Q: The target is a PRD domain-containing protein from Bacilli.

Target sequence: MDYAKLVGGVADIVKYELKIDFDIEGVHYQRFITHLKFFIQRYFDGKMINENDDGLFEQIAILYPKALAVAYKAKEYIEILYETKINKEEITYLTVHINRLMSNNNIHDKEINDNKK

Starting minibinder: MTEKELYKAVEDTLKELKKENPNFLAQDLLNKLEENGFEVEKKGDIFTLKLNGVSVIFDVSEDLKKFKKRFPEPTEEDLLEIAVAAILGKVRAN

Computed backbone of the complex, before any changes:
Amino acid sequence: MDYAKLVGGVADIVKYELKIDFDIEGVHYQRFITHLKFFIQRYFDGKMINENDDGLFEQIAILYPKALAVAYKAKEYIEILYETKINKEEITYLTVHINRLMSNNNIHDKEINDNKK
Amino acid sequence: MTEKELYKAVEDTLKELKKENPNFLAQDLLNKLEENGFEVEKKGDIFTLKLNGVSVIFDVSEDLKKFKKRFPEPTEEDLLEIAVAAILGKVRAN
């Protein structure tokens, strides 16, 4: 699977798990995709950083549990396709970007989230 | 008022905000802190929270440096998300 297909696959997981129709031309979606591209590029280049500092991860897990769950789905998807594991520090930053997408997209897709039965 | 009481007030503000908006952004928390009487100052990578005559300083420069190593060209909003998460980690460690 090439770089562009992995970026697309992760974006699809995020869309599916959040149950949101993204405005793909919107600035919030484009910012998320830009950050996802940097994340995937570091993964493929073997440049993921692990400084053994889980402090921020622990706070993000408390703050944004739904975004973290989605980030873990993306992690599992990538790791099924490739052998290299993704460390907690990298998942922390992906979670922050997913949460920004969730929050900003809720302004545009509020009825979808409010109509959950 | 003590620094410990200031930290408690930050935690209480966070609990209020999570109840109102579980997908809040960093700016939402800063706004809620100010609504609850905090003065929030940012000078570079240094944040100062003031409440009722007590000030606590948070240096998030290393947290932002780690983020910038991973993401060239972050927005101010991206940096704020990391900064506020780091501040909350320092508050909870006390």
């Amino acid at each position: 699977m090439d770089y562009a297909k992995l970026v697309g696959g992760v974006a699809d997981i995020v869309k599916y798990e959040l149950k949101i129709d993204f405005d793909i031309e919107g600035v919030h979606y484009q910012r998320f995709i830009t950050h996802l591209k940097f994340f995937i590029q570091r993964y493929f280049d073997g440049k993921m950083i692990n400084e053994n500092d889980d402090g921020l991860f622990e706070q993000i897990a408390i703050l944004y549990p739904k975004a973290l769950a989605v980030a873990y789905k993306a992690k599992e998807y990538i790791e099924i396709l490739y052998e290299t594991k993704i460390n907690k520090e990298e998942i922390t930053y992906l979670t922050v970007h997913i949460n920004r997408l969730m929050s900003n997209n809720n302004i545009h897709d509020k009825e979808i989230n409010d109509n959950k039965k | 008022m003590t620094e410990k009481e200031l930290y408690k007030a930050v935690e209480d503000t966070l609990k209020e905000l999570k109840k109102e908006n579980p997908n809040f952004l960093a700016q939402d928390l800063l706004n809620k802190l100010e609504e609850n009487g905090f003065e929030v100052e940012k000078k570079g990578d240094i944040f100062t929270l003031k409440l009722n005559g007590v000030s606590v300083i948070f240096d998030v420069s290393e947290d932002l440096k780690k983020f910038k190593k991973r993401f060239p060209e972050p927005t101010e909003e991206d940096l704020l998300e990391i900064a506020v998460a780091a501040i909350l980690g320092k508050v909870r460690a006390n």

A: Every structure and outcome here is a computed prediction, with no laboratory measurement behind it.

Q: What do L25I and F71H do to the starting binder?

A: Predicted binding is improved, and this variant becomes the template. Both are loop positions. L25 lies against target R100 and S103, which I25 only grazes. F71 contacts target H35, F38, Y93 and H97, while the more polar histidine keeps just Y93. These sparser contacts don't explain the gain, and neither substitution can be credited alone.

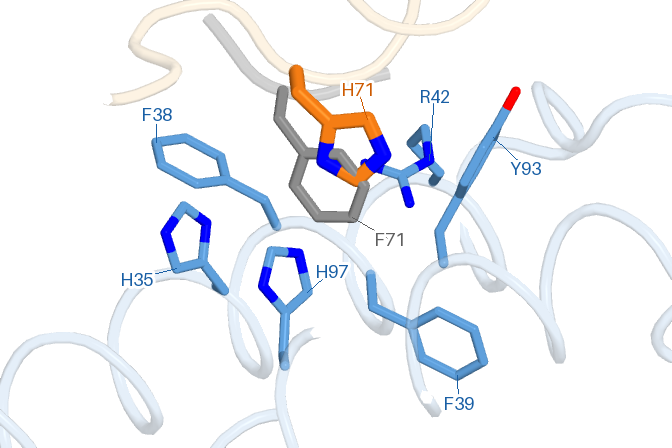
F71H beside target H35, F38, R42, Y93 and H97, with the old side chain gray, the new one orange and target residues blue. Dashes in these pictures mark polar contacts in a single prediction; some don't hold up in repeat predictions, and the text doesn't count them.

Q: What about E39S, L49F and L88M?

A: Together they are predicted to improve binding, and all three join the template. Strand positions 39 and 49 have no steady target contact before or after. In helix 4, methionine only brushes target Q59 and L63, where leucine packs. The benefit may lie within the binder's own fold.

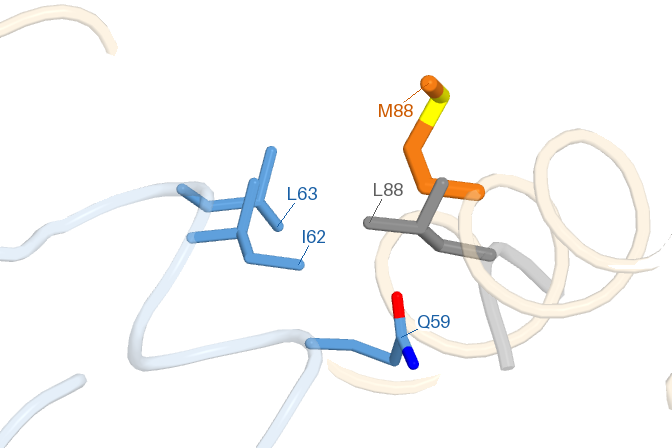
L88M near target Q59, I62 and L63.

Q: And A26L, K66Y and R92F?

A: Predicted binding is greatly reduced. In the template, the A26 backbone hydrogen-bonds to target Y64, K66 forms a salt bridge with target D53, and R92 rests on target I62. The variant adds bulk and removes positive charges, but it has no reliable placement, so the cause is unclear.

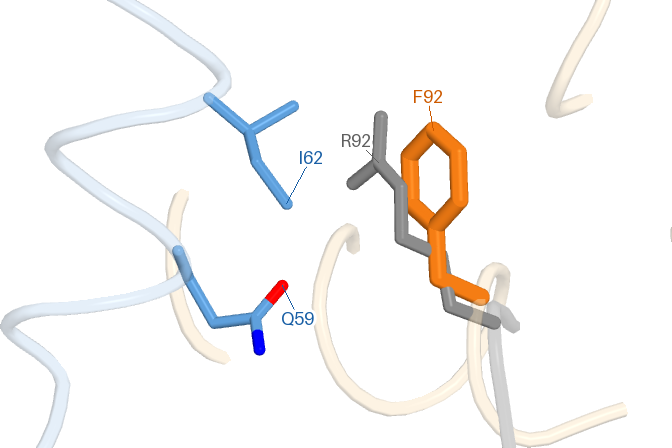
R92F near target Q59 and I62, with the variant overlaid on the template's pose.

Q: How does F24S fare alone?

A: It is far inferior by the score. From its loop, F24 packs against target L63 and Y64, and its backbone hydrogen-bonds to target N99. Small, polar serine only skims Y64 and N99, and binder A26 and E81 also lose contacts with Y64. The ring probably anchors this region.

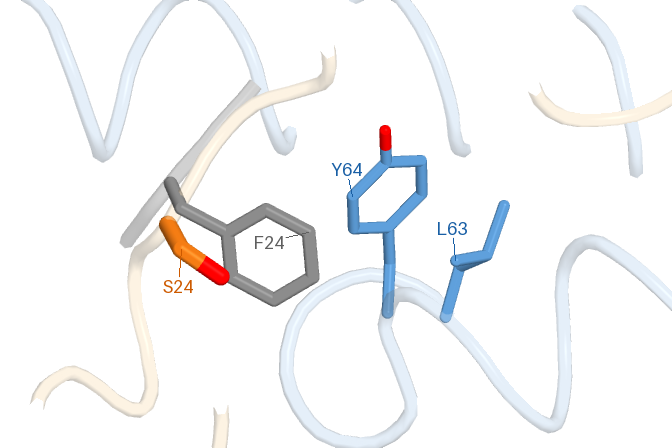
F24S beside target L63 and Y64.

Q: What happens with N21F, F67I and D78H?

A: They are predicted to impair binding severely. In the template, loop residue N21 has no steady contact, F67 leans on target Y93, and D78 hydrogen-bonds to target Y93 and H97 while pairing with R100. Losing that carboxylate is a plausible cause, though it isn't isolated and the variant's pose is uncertain.

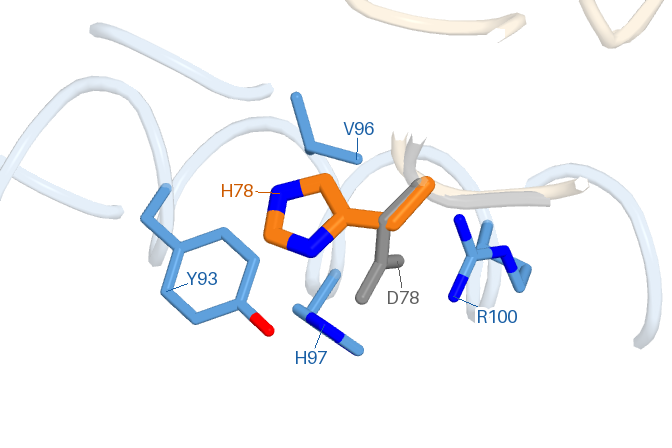
D78H among target Y93, V96, H97 and R100, with the variant overlaid on the template's pose.

Q: What if I25S is paired with the reversion H71F?

A: Predicted binding is sharply reduced. F71 regains target H35, F38 and H97, while S25 loses isoleucine's faint touch on target R100. Binder A26 and E81 lose contacts with target Y64. The restored aromatic packing evidently cannot carry this pair.

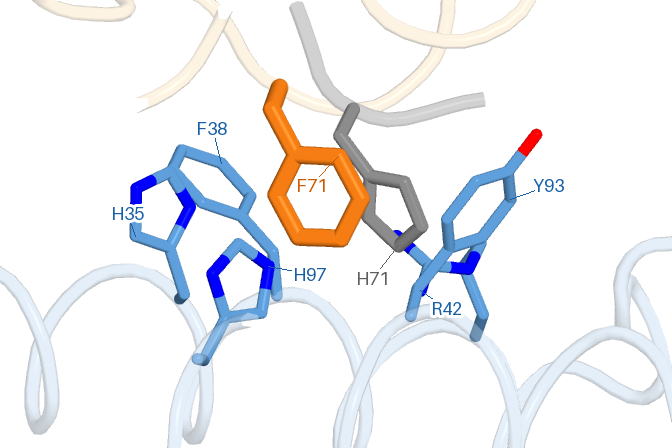
H71F near target H35, F38, R42, Y93 and H97, with the template overlaid on the variant's pose.

Q: How about F67M with E73K?

A: This variant is inferior by the score. Methionine in helix 3 keeps the packing against target Y93, while lysine in the loop loses glutamate's light contact with it. The charge reversal may be unwelcome near target R42, but either substitution could be responsible.

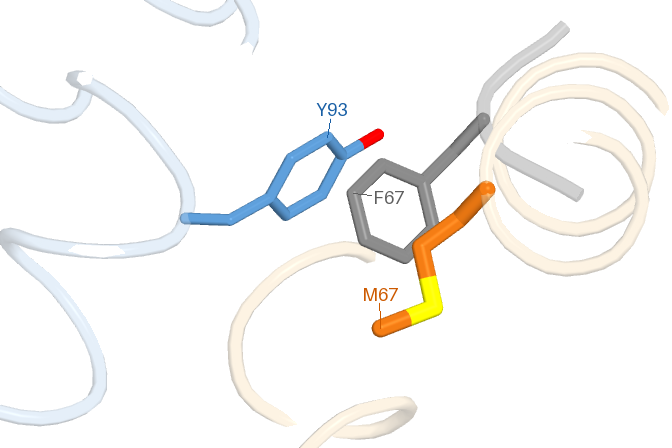
F67M beside target Y93.

Q: And F24P, E77L and G89Y?

A: Predicted binding is much reduced, and no dependable pose emerges. Proline removes the ring that meets target L63 and Y64, leucine cannot keep E77's salt bridge to target R100, and tyrosine adds bulk where G89 grazes target Q59. Any of these could matter.

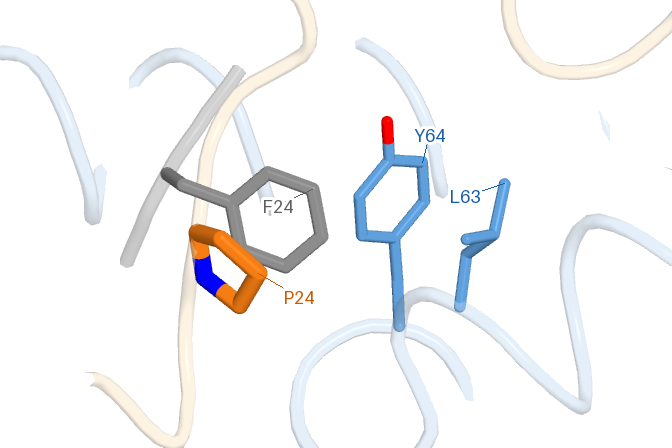
F24P beside target L63 and Y64.

Q: What does A85V do?

A: It is predicted to impair binding. A85, in helix 4, sits against target I60, and valine also reaches target L56 and L63. However, binder A26 and E81 lose contacts with target Y64, suggesting that the branched side chain nudges the binder out of its fit.

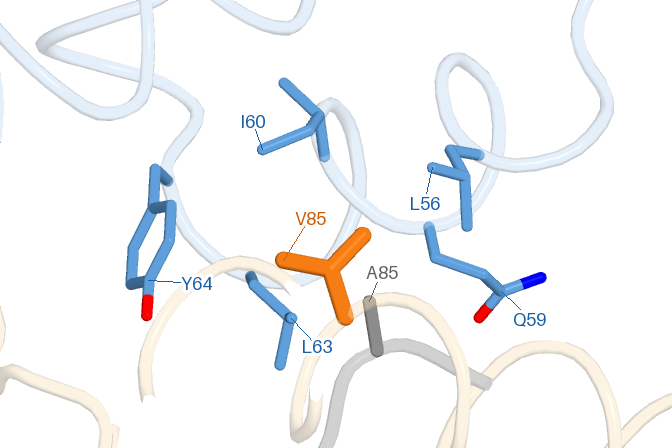
A85V among target L56, Q59, I60, L63 and Y64.

Q: And F24L with A85K?

A: The pair is far inferior by the score. Leucine replaces the ring lying on target L63 and Y64, and lysine brings length and charge to the hydrophobic spot at target I60. Both look unsuitable, though the variant cannot be placed with confidence.

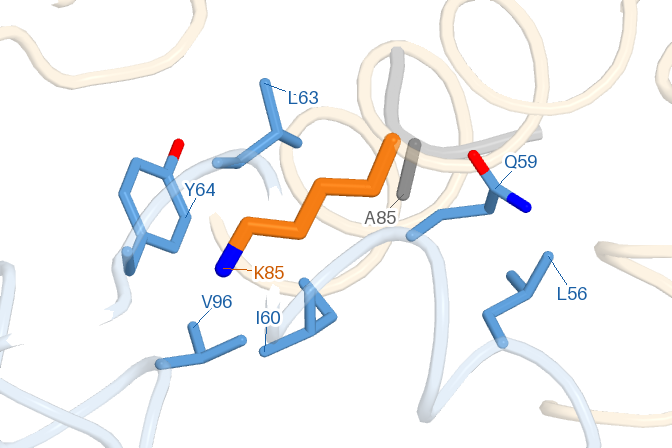
A85K near target L56, I60, L63 and Y64, with the variant overlaid on the template's pose.

Q: What comes of G89L?

A: Predicted binding is greatly reduced. This helix 4 glycine hardly reaches target Q59, whereas leucine presses against target G55 and Q59. Elsewhere, binder E77 loses its salt bridge to target R100. There may be too little room here for a large side chain.

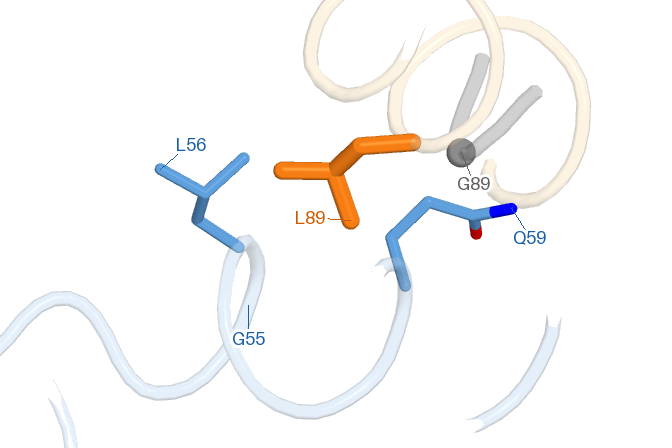
G89L beside target G55, L56 and Q59.

Q: What about N23Y and M88Y?

A: Predicted binding is essentially unchanged, so the template stays. Loop residue Y23 keeps asparagine's contacts with target M102 and S103 and adds N106. Y88 packs against target Q59, I62 and L63, more fully than methionine. Lost contacts elsewhere, including those of binder A26 and E81 with target Y64, may offset these additions.

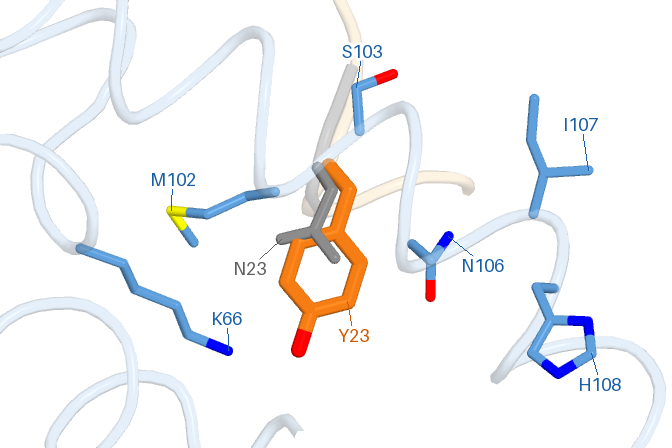
N23Y near target M102, S103 and N106.

Q: How do K18H and E81R fare?

A: They are predicted to impair binding severely, leaving no trustworthy pose. In the template, K18 in helix 1 hydrogen-bonds to the backbone of target I62, and E81 in helix 4 hydrogen-bonds to target Y64 and packs against Y64 and V96. Histidine may fall short, and arginine may be repelled by target R100.

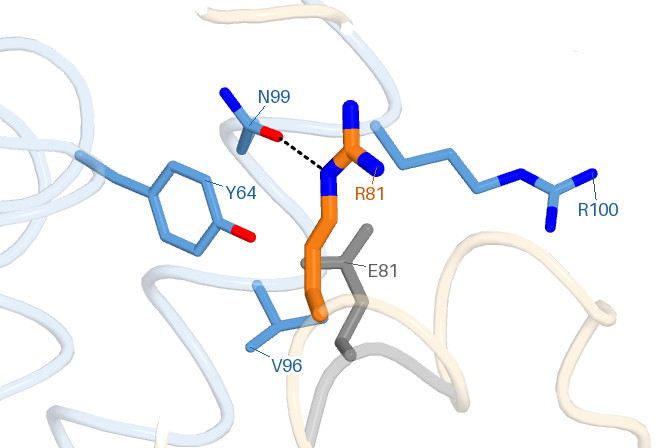
E81R among target Y64, V96, N99 and R100.

Q: And A26G with E81D?

A: Predicted binding is sharply reduced. A26, in helix 2, and E81 both hydrogen-bond to target Y64. Aspartate keeps the charge with less reach, and glycine may loosen the helix, but without a reliable pose these remain guesses.

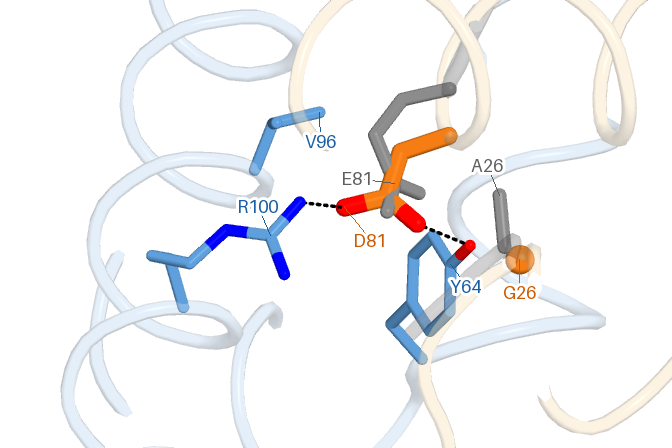
E81D and A26G near target Y64, V96 and R100.

Q: What does P74A do?

A: Predicted binding is greatly improved, making this the new template. Proline and alanine alike only brush target Y93, but neighbouring E73 gains a salt bridge to target R42, and binder F67 replaces R70 in packing against target E89. Removing proline's backbone constraint probably lets the loop settle more favorably.

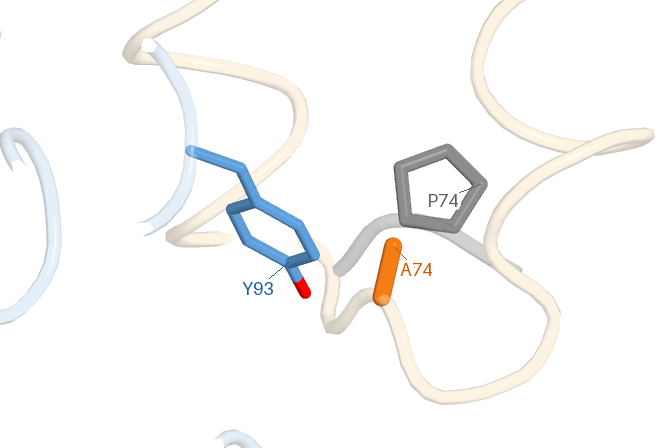
P74A beside target Y93.

Q: What about E73D and E77N?

A: The variant is inferior by the score. The shorter D73 still meets target Y93 but loses F38 and the salt bridge to R42. Neutral N77 trades a salt bridge with target R31 for a backbone hydrogen bond to target R100. The lost charge pairs are a likely cause.

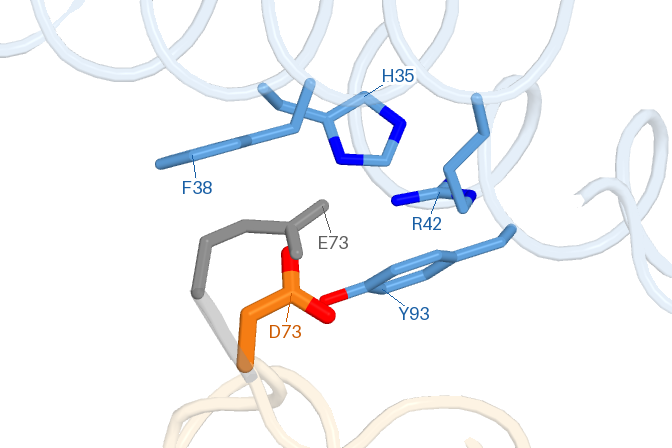
E73D near target H35, F38, R42 and Y93.

Q: Which design is best overall?

A: It is the template carrying L25I, E39S, L49F, F71H, P74A and L88M. It is far superior to the start by the score, and its interface is predicted with confidence.

Final sequence: MTEKELYKAVEDTLKELKKENPNFIAQDLLNKLEENGFSVEKKGDIFTFKLNGVSVIFDVSEDLKKFKKRHPEATEEDLLEIAVAAIMGKVRAN

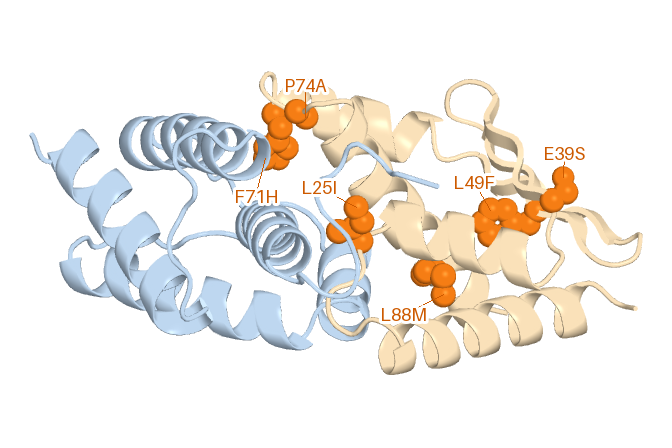
The final complex, with the target pale blue, the binder pale orange and side chains that differ from the start as orange spheres.

Q: What does this target want from a binder?

A: The predictions favor an aromatic F24 against target L63 and Y64, with hydrogen bonds to Y64 from binder E81 and the A26 backbone. They also favor acidic side chains facing the target's arginines: binder E73 with R42, E77 with R31 and D78 with R100, although these acids, like E81, change only in combined variants. Binder F67 and H71 pack against target E89 and Y93, and alanine suits loop position 74 much better than proline.

Along the target's L56 to L63 stretch, binder L14, I82 and A85 supply hydrophobic packing, and K18 and R92 add hydrogen bonds. The predictions favor keeping A85 and G89 small, and avoiding loss of the F24 ring or changes that shorten, neutralize or reverse the interface acids. Extra contacts alone do not reliably improve predicted binding.